Mutating a minibinder against a Fusobacterium DeoR family regulator

The target was a DeoR family transcriptional regulator from Fusobacterium, or possibly one domain of it.

Target sequence: MNKEKEKQNKRFLVPSIVVETIKKDKSFFGFSENRLCNEILFKCFPFVINEEEGIFSDFALDMLENKEFTQFSLHVGNIERYLHLVISYNVGNEAEFLRKVFSLYSSLRPFLRERILFREKIYFLKRSWKDKTKLRISTPNGFEEGIIEDISIEASTEHLQIQVNKKRYYLANVII

Its site combined hydrophobic helix residues, including Phe47, Phe111 and Leu112, with strand residues such as Ile151 and Ile153. Arg109, Arg115, Arg119, Lys126 and Lys130 supplied positive charge. The starting design, a 79-residue minibinder, met this surface with its first and third helices.

Starting sequence: MTTEEFFDKLIKIAIVLNVYAPYAPPEKRKKLLKKAKKKLEKLKEEVEEEMKKNPEDAAIDSIIAKIIDKYLKEIDEED

The predicted pose of the binder on its target:
């Protein structure tokens, strides 16, 4: 007996910019749309539930124009986490909550969105740079070994790059 | 203050600027932008001071300072 309760689809209205941001970011980061949406939810929700200024009142959401439907499925391992979140924080209207979380994500500049998604990787690579740690990274042309020579932001994308063996790679696209 | 703390503070200010302020009444919006500008200026000073104390972290901290400048420019262009 198979039930699809373990994979719960979430369908809700968002401003068009959210859809555009998700499409852009999934392509750049190499995520499936579903993986990206799960990441956004669980990394951004604390900013929604802990906000101090009443920023996400129901009235603020009524002023959003050009809304579109979007959807994603909770990853199986996240179904219980999500139910606990809804109950613990008395979320109430799930569609409004999800709209707030994803609108918050899309409102950030690319650098900050990258930092939210890759917090641990950024911290690790910053430490590796500081300590001159020899790293093995996976690139499209195979593995490279070397120390971090530079970490910088690319002005056009606002995404981080690292330099290893005089070659530059987007931080988000290397595998350590 | 750590680089991670700078990130967290910057994200909170950015939420005020890009999610909160656009939906606030005009007089409240002006106050929010003025406060956010002061917070960004103070945060930038703290980042720059930390860069002097800990040159080893300066590369990432300098990127934070650049993003702060972009937000400050956004506020000024609002006027």
């Amino acid at each position: 007996m198979n039930k699809e309760k373990e994979k719960q689809n979430k369908r809700f209205l968002v401003p068009s910019i959210v859809v555009e941001t998700i499409k852009k970011d999934k392509s750049f980061f190499g995520f499936s749309e579903n993986r990206l949406c799960n990441e956004i939810l669980f990394k951004c929700f604390p900013f929604v539930i802990n906000e101090e200024e009443g920023i996400f009142s129901d009235f603020a959401l009524d002023m959003l124009e050009n809304k579109e439907f979007t959807q994603f499925s909770l990853h199986v391992g996240n179904i219980e986490r999500y139910l606990h979140l809804v109950i613990s924080y008395n979320v109430g209207n799930e569609a409004e909550f999800l709209r707030k979380v994803f609108s918050l994500y899309s409102s950030l500049r690319p650098f900050l969105r990258e930092r939210i998604l890759f917090r641990e990787k950024i911290y690790f690579l910053k430490r590796s740079w500081k300590d001159k740690t020899k790293l093995r990274i996976s690139t499209p042309n195979g593995f490279e070994e070397g120390i971090i020579e530079d970490i910088s932001i690319e002005a056009s994308t606002e995404h981080l790059q690292i330099q290893v063996n005089k070659k530059r790679y987007y931080l988000a696209n290397v595998i350590i | 203050m750590t680089t991670e703390e700078f990130f967290d503070k910057l994200i909170k200010i950015a939420i005020v600027l890009n999610v909160y302020a656009p939906y606030a009444p005009p007089e409240k919006r002006k106050k929010l932008l003025k406060k956010a500008k002061k917070k960004l200026e103070k945060l930038k000073e703290e980042v720059e001071e930390e860069m002097k104390k800990n040159p080893e972290d300066a590369a990432i901290d300098s990127i934070i300072a650049k993003i702060i400048d972009k937000y400050l420019k956004e506020i000024d262009e609002e006027d």

All structures and binding effects here are model predictions, not experimental findings. Each variant was built from, and compared with, the best design so far, called the parent sequence.

With Ile67Val and Tyr71Lys in the binder's third helix, predicted binding worsened greatly. Ile67 had rested against target Phe111, and Tyr71 against target Arg109 and Leu112. The variant could not be placed reliably, so its contacts were unknown. Lost hydrophobic bulk or a new positive charge near Arg109 could have been responsible.

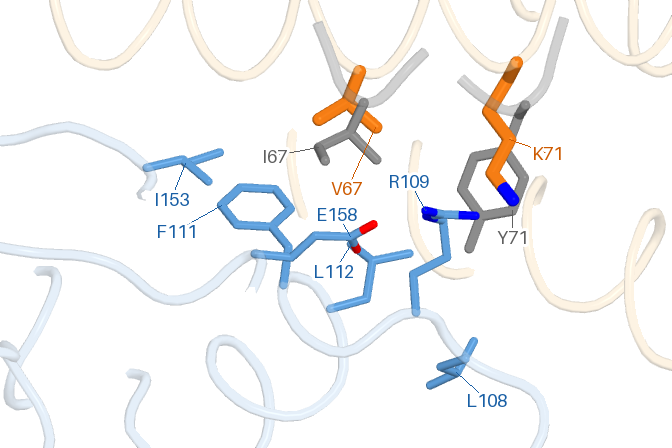
Ile67Val and Tyr71Lys near target Arg109, Phe111 and Leu112, with old side chains gray, new ones orange and target residues blue. In every panel, a dashed line is a polar contact in that particular model; the text counts only contacts that most of the models share.

Carrying Leu10Asp in its first helix, the binder formed a far weaker predicted interaction than the parent sequence. Leu10 had lain against target Leu112, and again no dependable binding arrangement emerged. Burying a carboxylate beside a leucine was probably too costly.

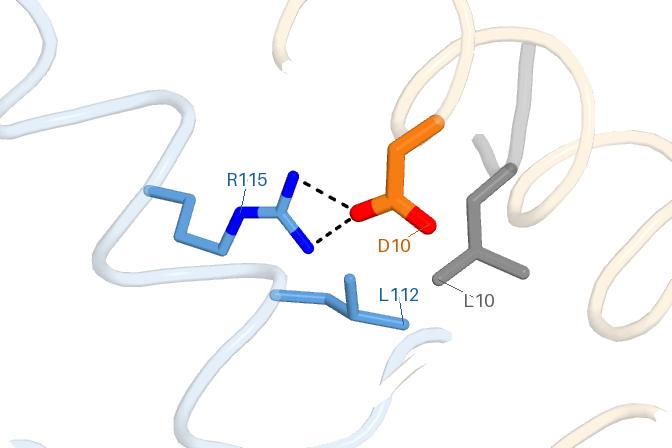
Leu10Asp near target Leu112 and Arg115.

Under Tyr23Trp and Lys70Glu, modelled binding was worse. In the first helix, position 23 exchanged target Ala60, Met63 and Leu64 for Phe59. In the third, Lys70 had paired with target Glu158 while sitting near Arg109; glutamate paired with Arg109 but faced the like charge of Glu158. Binder Glu74 also lost its salt bridge to Arg109. The reversal may simply have traded one repulsion for another, although neither mutation was tested alone.

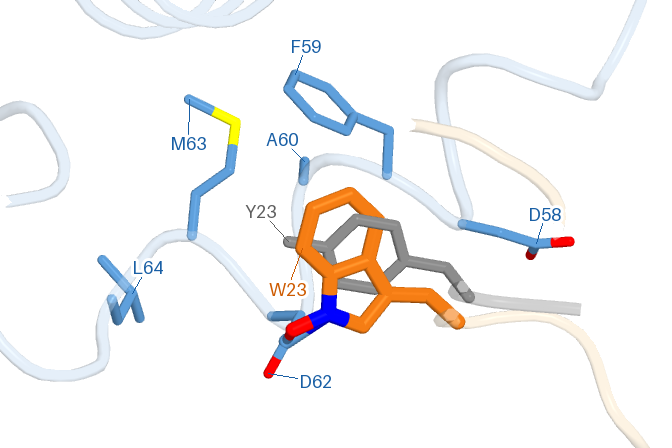
Tyr23Trp near target Phe59, Ala60, Met63 and Leu64.

Ile11Leu, in the first helix, raised predicted binding above that of the parent sequence. Leucine kept target Phe47 and Ile116 and touched Leu108 in place of Leu112. Binder Asp8 gained a salt bridge to target Arg119, though binder Asn18 lost its hydrogen bond to the target Ser107 backbone. Moving the side chain's branch outward may have suited this hydrophobic patch. The mutation was carried forward.

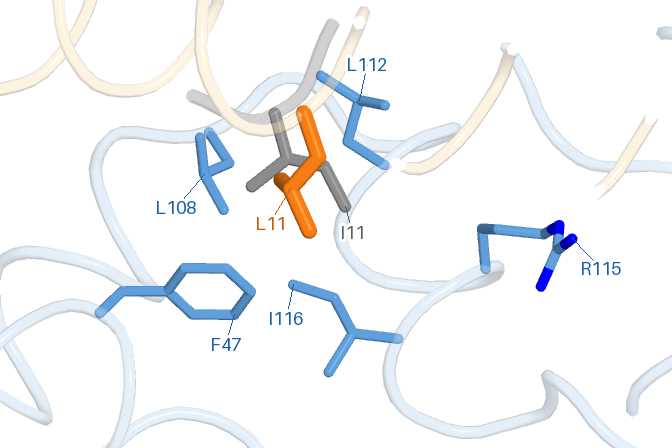
Ile11Leu among target Phe47, Leu108, Leu112 and Ile116.

Between the Asn18Asp, Ile60Leu variant and the parent sequence, the computed advantage went to the variant. Position 18, in the first helix, moved from target Ser107 to Leu108. Position 60, in the third, kept target Lys126 and Ile151 but left Trp129. Binder Leu11 regained target Leu112, and binder Asp8 paired with target Arg115. An acid near target Arg109 and leucine's preference for helices were both plausible benefits, but could not be separated. Both mutations were kept.

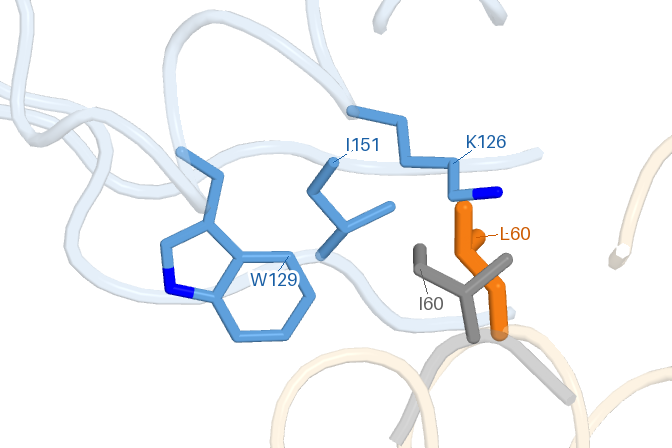
Ile60Leu near target Lys126, Trp129 and Ile151.

The predicted verdict on Ile67Arg was weaker binding. Arginine retained target Phe111, reached Ile153 and formed a salt bridge with Glu158, but brought positive charge close to Arg109. Binder Ile63 and Tyr71 lost contact with target Ser152 and Leu112, respectively. The new pairing apparently did not repay placing a charge in a hydrophobic position.

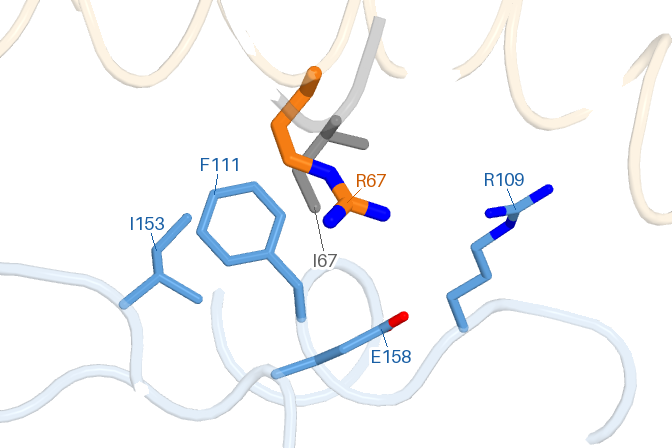
Ile67Arg near target Arg109, Phe111, Ile153 and Glu158.

Carrying Phe7Leu and Lys70Arg, the binder was expected to hold the target less tightly than the parent sequence. Leu7, in the first helix, still met target Phe111 and Arg115, and Arg70 still paired with target Glu158 near Arg109. Binder Tyr71 gained a hydrogen bond to Arg109 but left target Leu112. Losing the aromatic ring may have mattered, though the contacts gave no clear explanation.

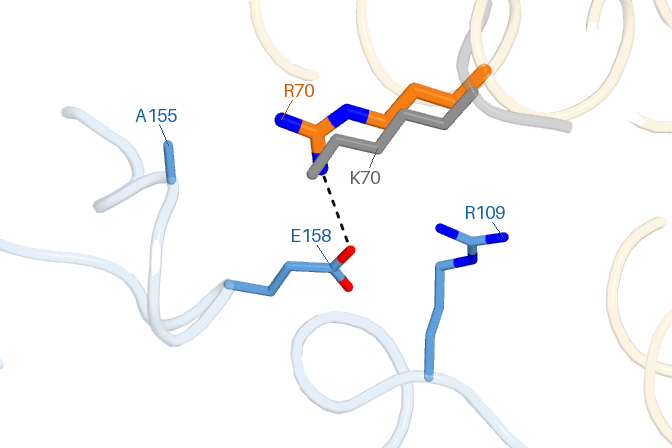
Lys70Arg near target Arg109, Ala155 and Glu158.

Under Ile63Val and Ile67Val, predicted binding was much worse. Ile63, in the third helix, had spanned target Phe111, Ser152 and Ile153, whereas valine reached only Ile153. Val67 still touched Phe111. Shortening side chains on adjacent turns probably left this surface loosely covered, and new salt bridges elsewhere did not compensate.

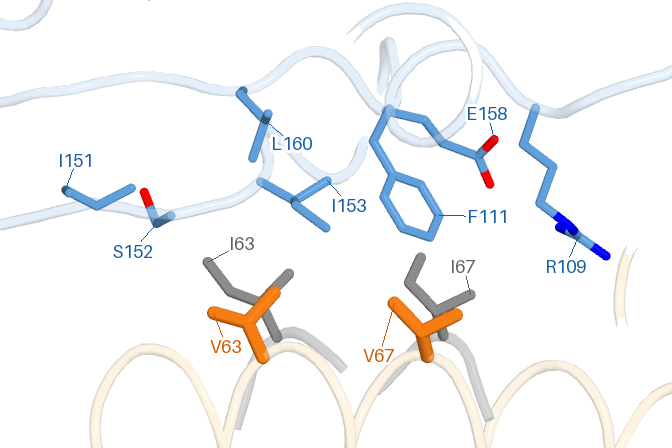
Ile63Val and Ile67Val near target Phe111, Ser152 and Ile153.

Glu56Asp and Lys70Arg, both in the third helix, brought modelled binding down relative to the parent sequence. Glu56 had formed a salt bridge with target Lys130, while the shorter aspartate made no lasting target contact. Arg70 kept lysine's charged neighbors. The lost bridge was a possible cause in this background.

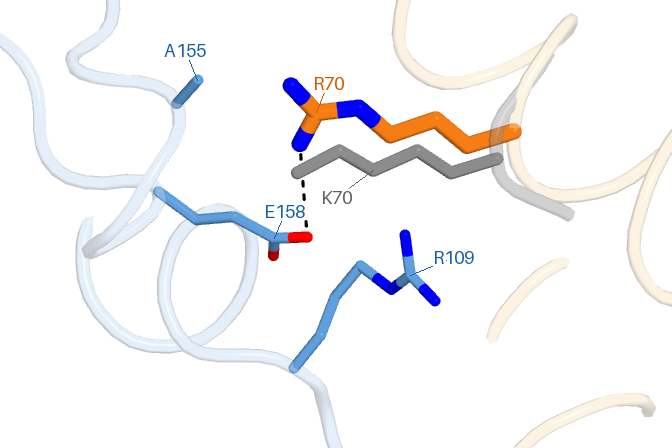
Lys70Arg beside target Arg109, Ala155 and Glu158.

Against the Tyr20Met, Ile67Val variant, the parent sequence held a large predicted advantage. Tyr20, in the first helix, had contacted target Ile55, Phe56 and Phe59; methionine lost Phe56. Val67 again retained target Phe111. Every variant containing Ile67Val had fared far worse, which cast suspicion on it, but it never appeared alone.

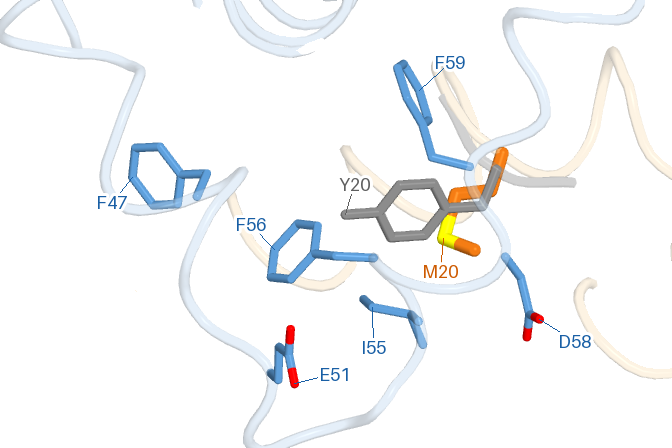
Tyr20Met near target Ile55, Phe56 and Phe59.

With Tyr23Phe in the binder, computed binding worsened. Both rings touched target Leu64, and the variant even gained salt bridges elsewhere, so the contacts did not explain the decline. The hydroxyl may have suited a partly exposed position.

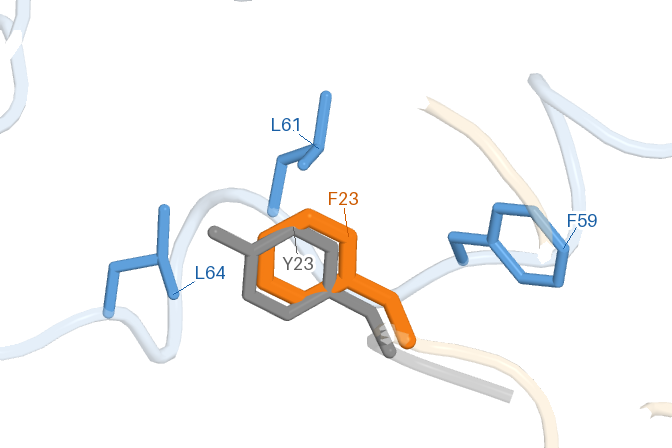
Tyr23Phe near target Phe59, Leu61 and Leu64.

Carrying Ala14Gly and Ala59Pro, the binder formed a stronger predicted interaction than the parent sequence. Position 14, in the first helix, only grazed target Leu108 and Leu112 before and after, and position 59 stayed against target Trp129. Elsewhere, binder Glu4 and Asp18 gained salt bridges to target Arg119 and Arg109, respectively, and binder Val19 reached target Phe59, while some other contacts lapsed. Glycine and proline often destabilize helices, but proline can be tolerated near a helix's start, as here in the third. The pair may have subtly reseated the binder, and both were carried forward.

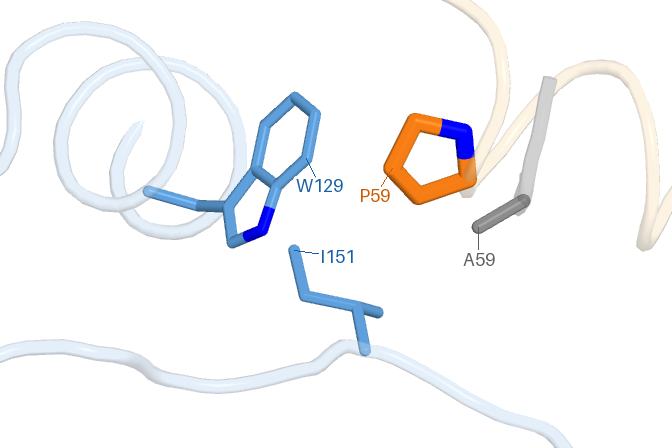
Ala59Pro near target Trp129 and Ile151.

Under Ile15His, binding was predicted to be far worse. Ile15, in the first helix, had rested on target Phe47, and the variant had no trustworthy placement. A polar imidazole was probably a poor match for this hydrophobic spot.

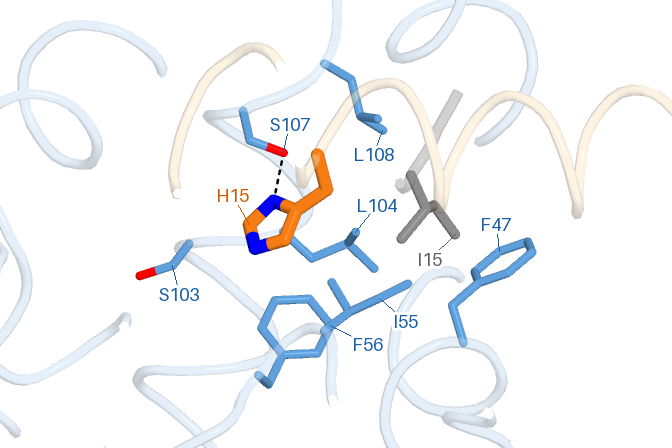
Ile15His near target Phe47, Phe56 and Leu104.

Glu56Asp and Lys70Arg, tried again on the newer parent sequence, left modelled binding about flat. This time Glu56 had no salt bridge to lose, and either acid touched target Lys130. Arg70 kept target Glu158, no longer sat near Arg109 and hydrogen-bonded to the target Ala155 backbone. The pair's effect seemed to depend on background, and it was not adopted.

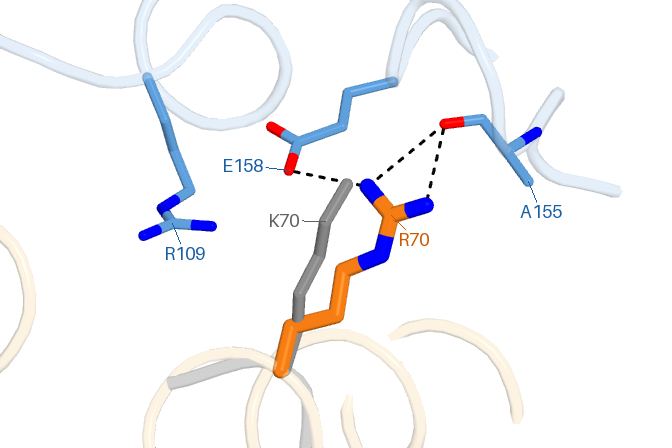
Lys70Arg with target Arg109, Ala155 and Glu158.

Val19Tyr against the parent sequence was roughly a tie in predicted binding. In the first helix, tyrosine kept target Leu104 and Ser107, exchanged Phe59 and Leu108 for Leu61 and Ser103, and hydrogen-bonded to the Lys100 backbone. However, binder Asp18 and Tyr71 lost their polar links to target Arg109. Gains and losses appeared to cancel, and valine stayed.

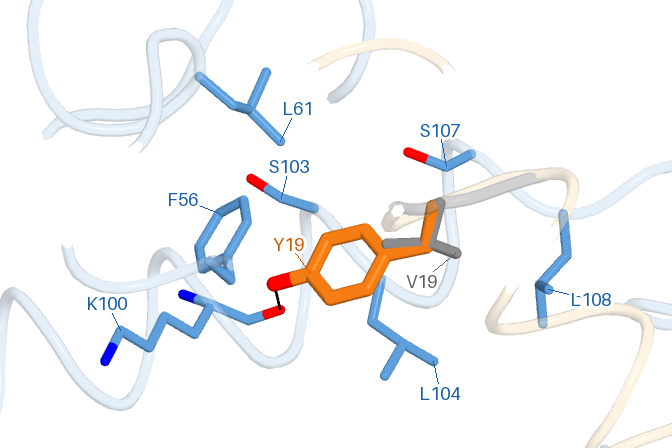
Val19Tyr near target Leu61, Lys100, Ser103, Leu104 and Ser107.

The best design overall carried Ile11Leu, Ala14Gly, Asn18Asp, Ala59Pro and Ile60Leu. It had a confidently modelled interface and far better predicted binding than the start.

Final sequence: MTTEEFFDKLLKIGIVLDVYAPYAPPEKRKKLLKKAKKKLEKLKEEVEEEMKKNPEDAPLDSIIAKIIDKYLKEIDEED

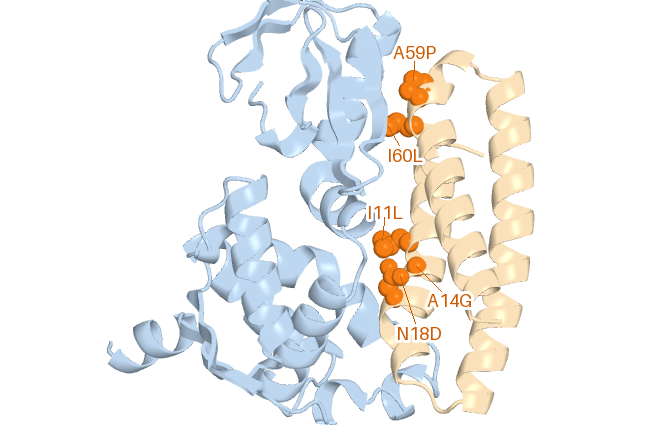
The final complex, with the target pale blue, the binder pale orange and side chains that differ from the start as orange spheres.

For this target, the predictions favored a well-filled hydrophobic center. On the binder's first helix, that meant Leu11 and Ile15 against target Phe47, a nonpolar residue at 10, and aromatics at 7, 20 and 23, with tyrosine preferred at 23. On the third, it meant Ile63 and Ile67 over target Phe111 and Ile153, with Tyr71 beside Arg109. Gly14 with Pro59, and Asp18 with Leu60, were supported only as pairs.

Around that center, the favored design matched binder Glu4, Asp8 and Asp57 to target Arg119, Arg115 and Lys126, respectively, binder Asp18 and Glu74 to target Arg109, and binder Lys70 to target Glu158. The predictions argued against charged or polar residues at binder positions 10, 15 and 67, against shortening 63 and 67 together, and against accepting extra salt bridges at the expense of hydrophobic fit.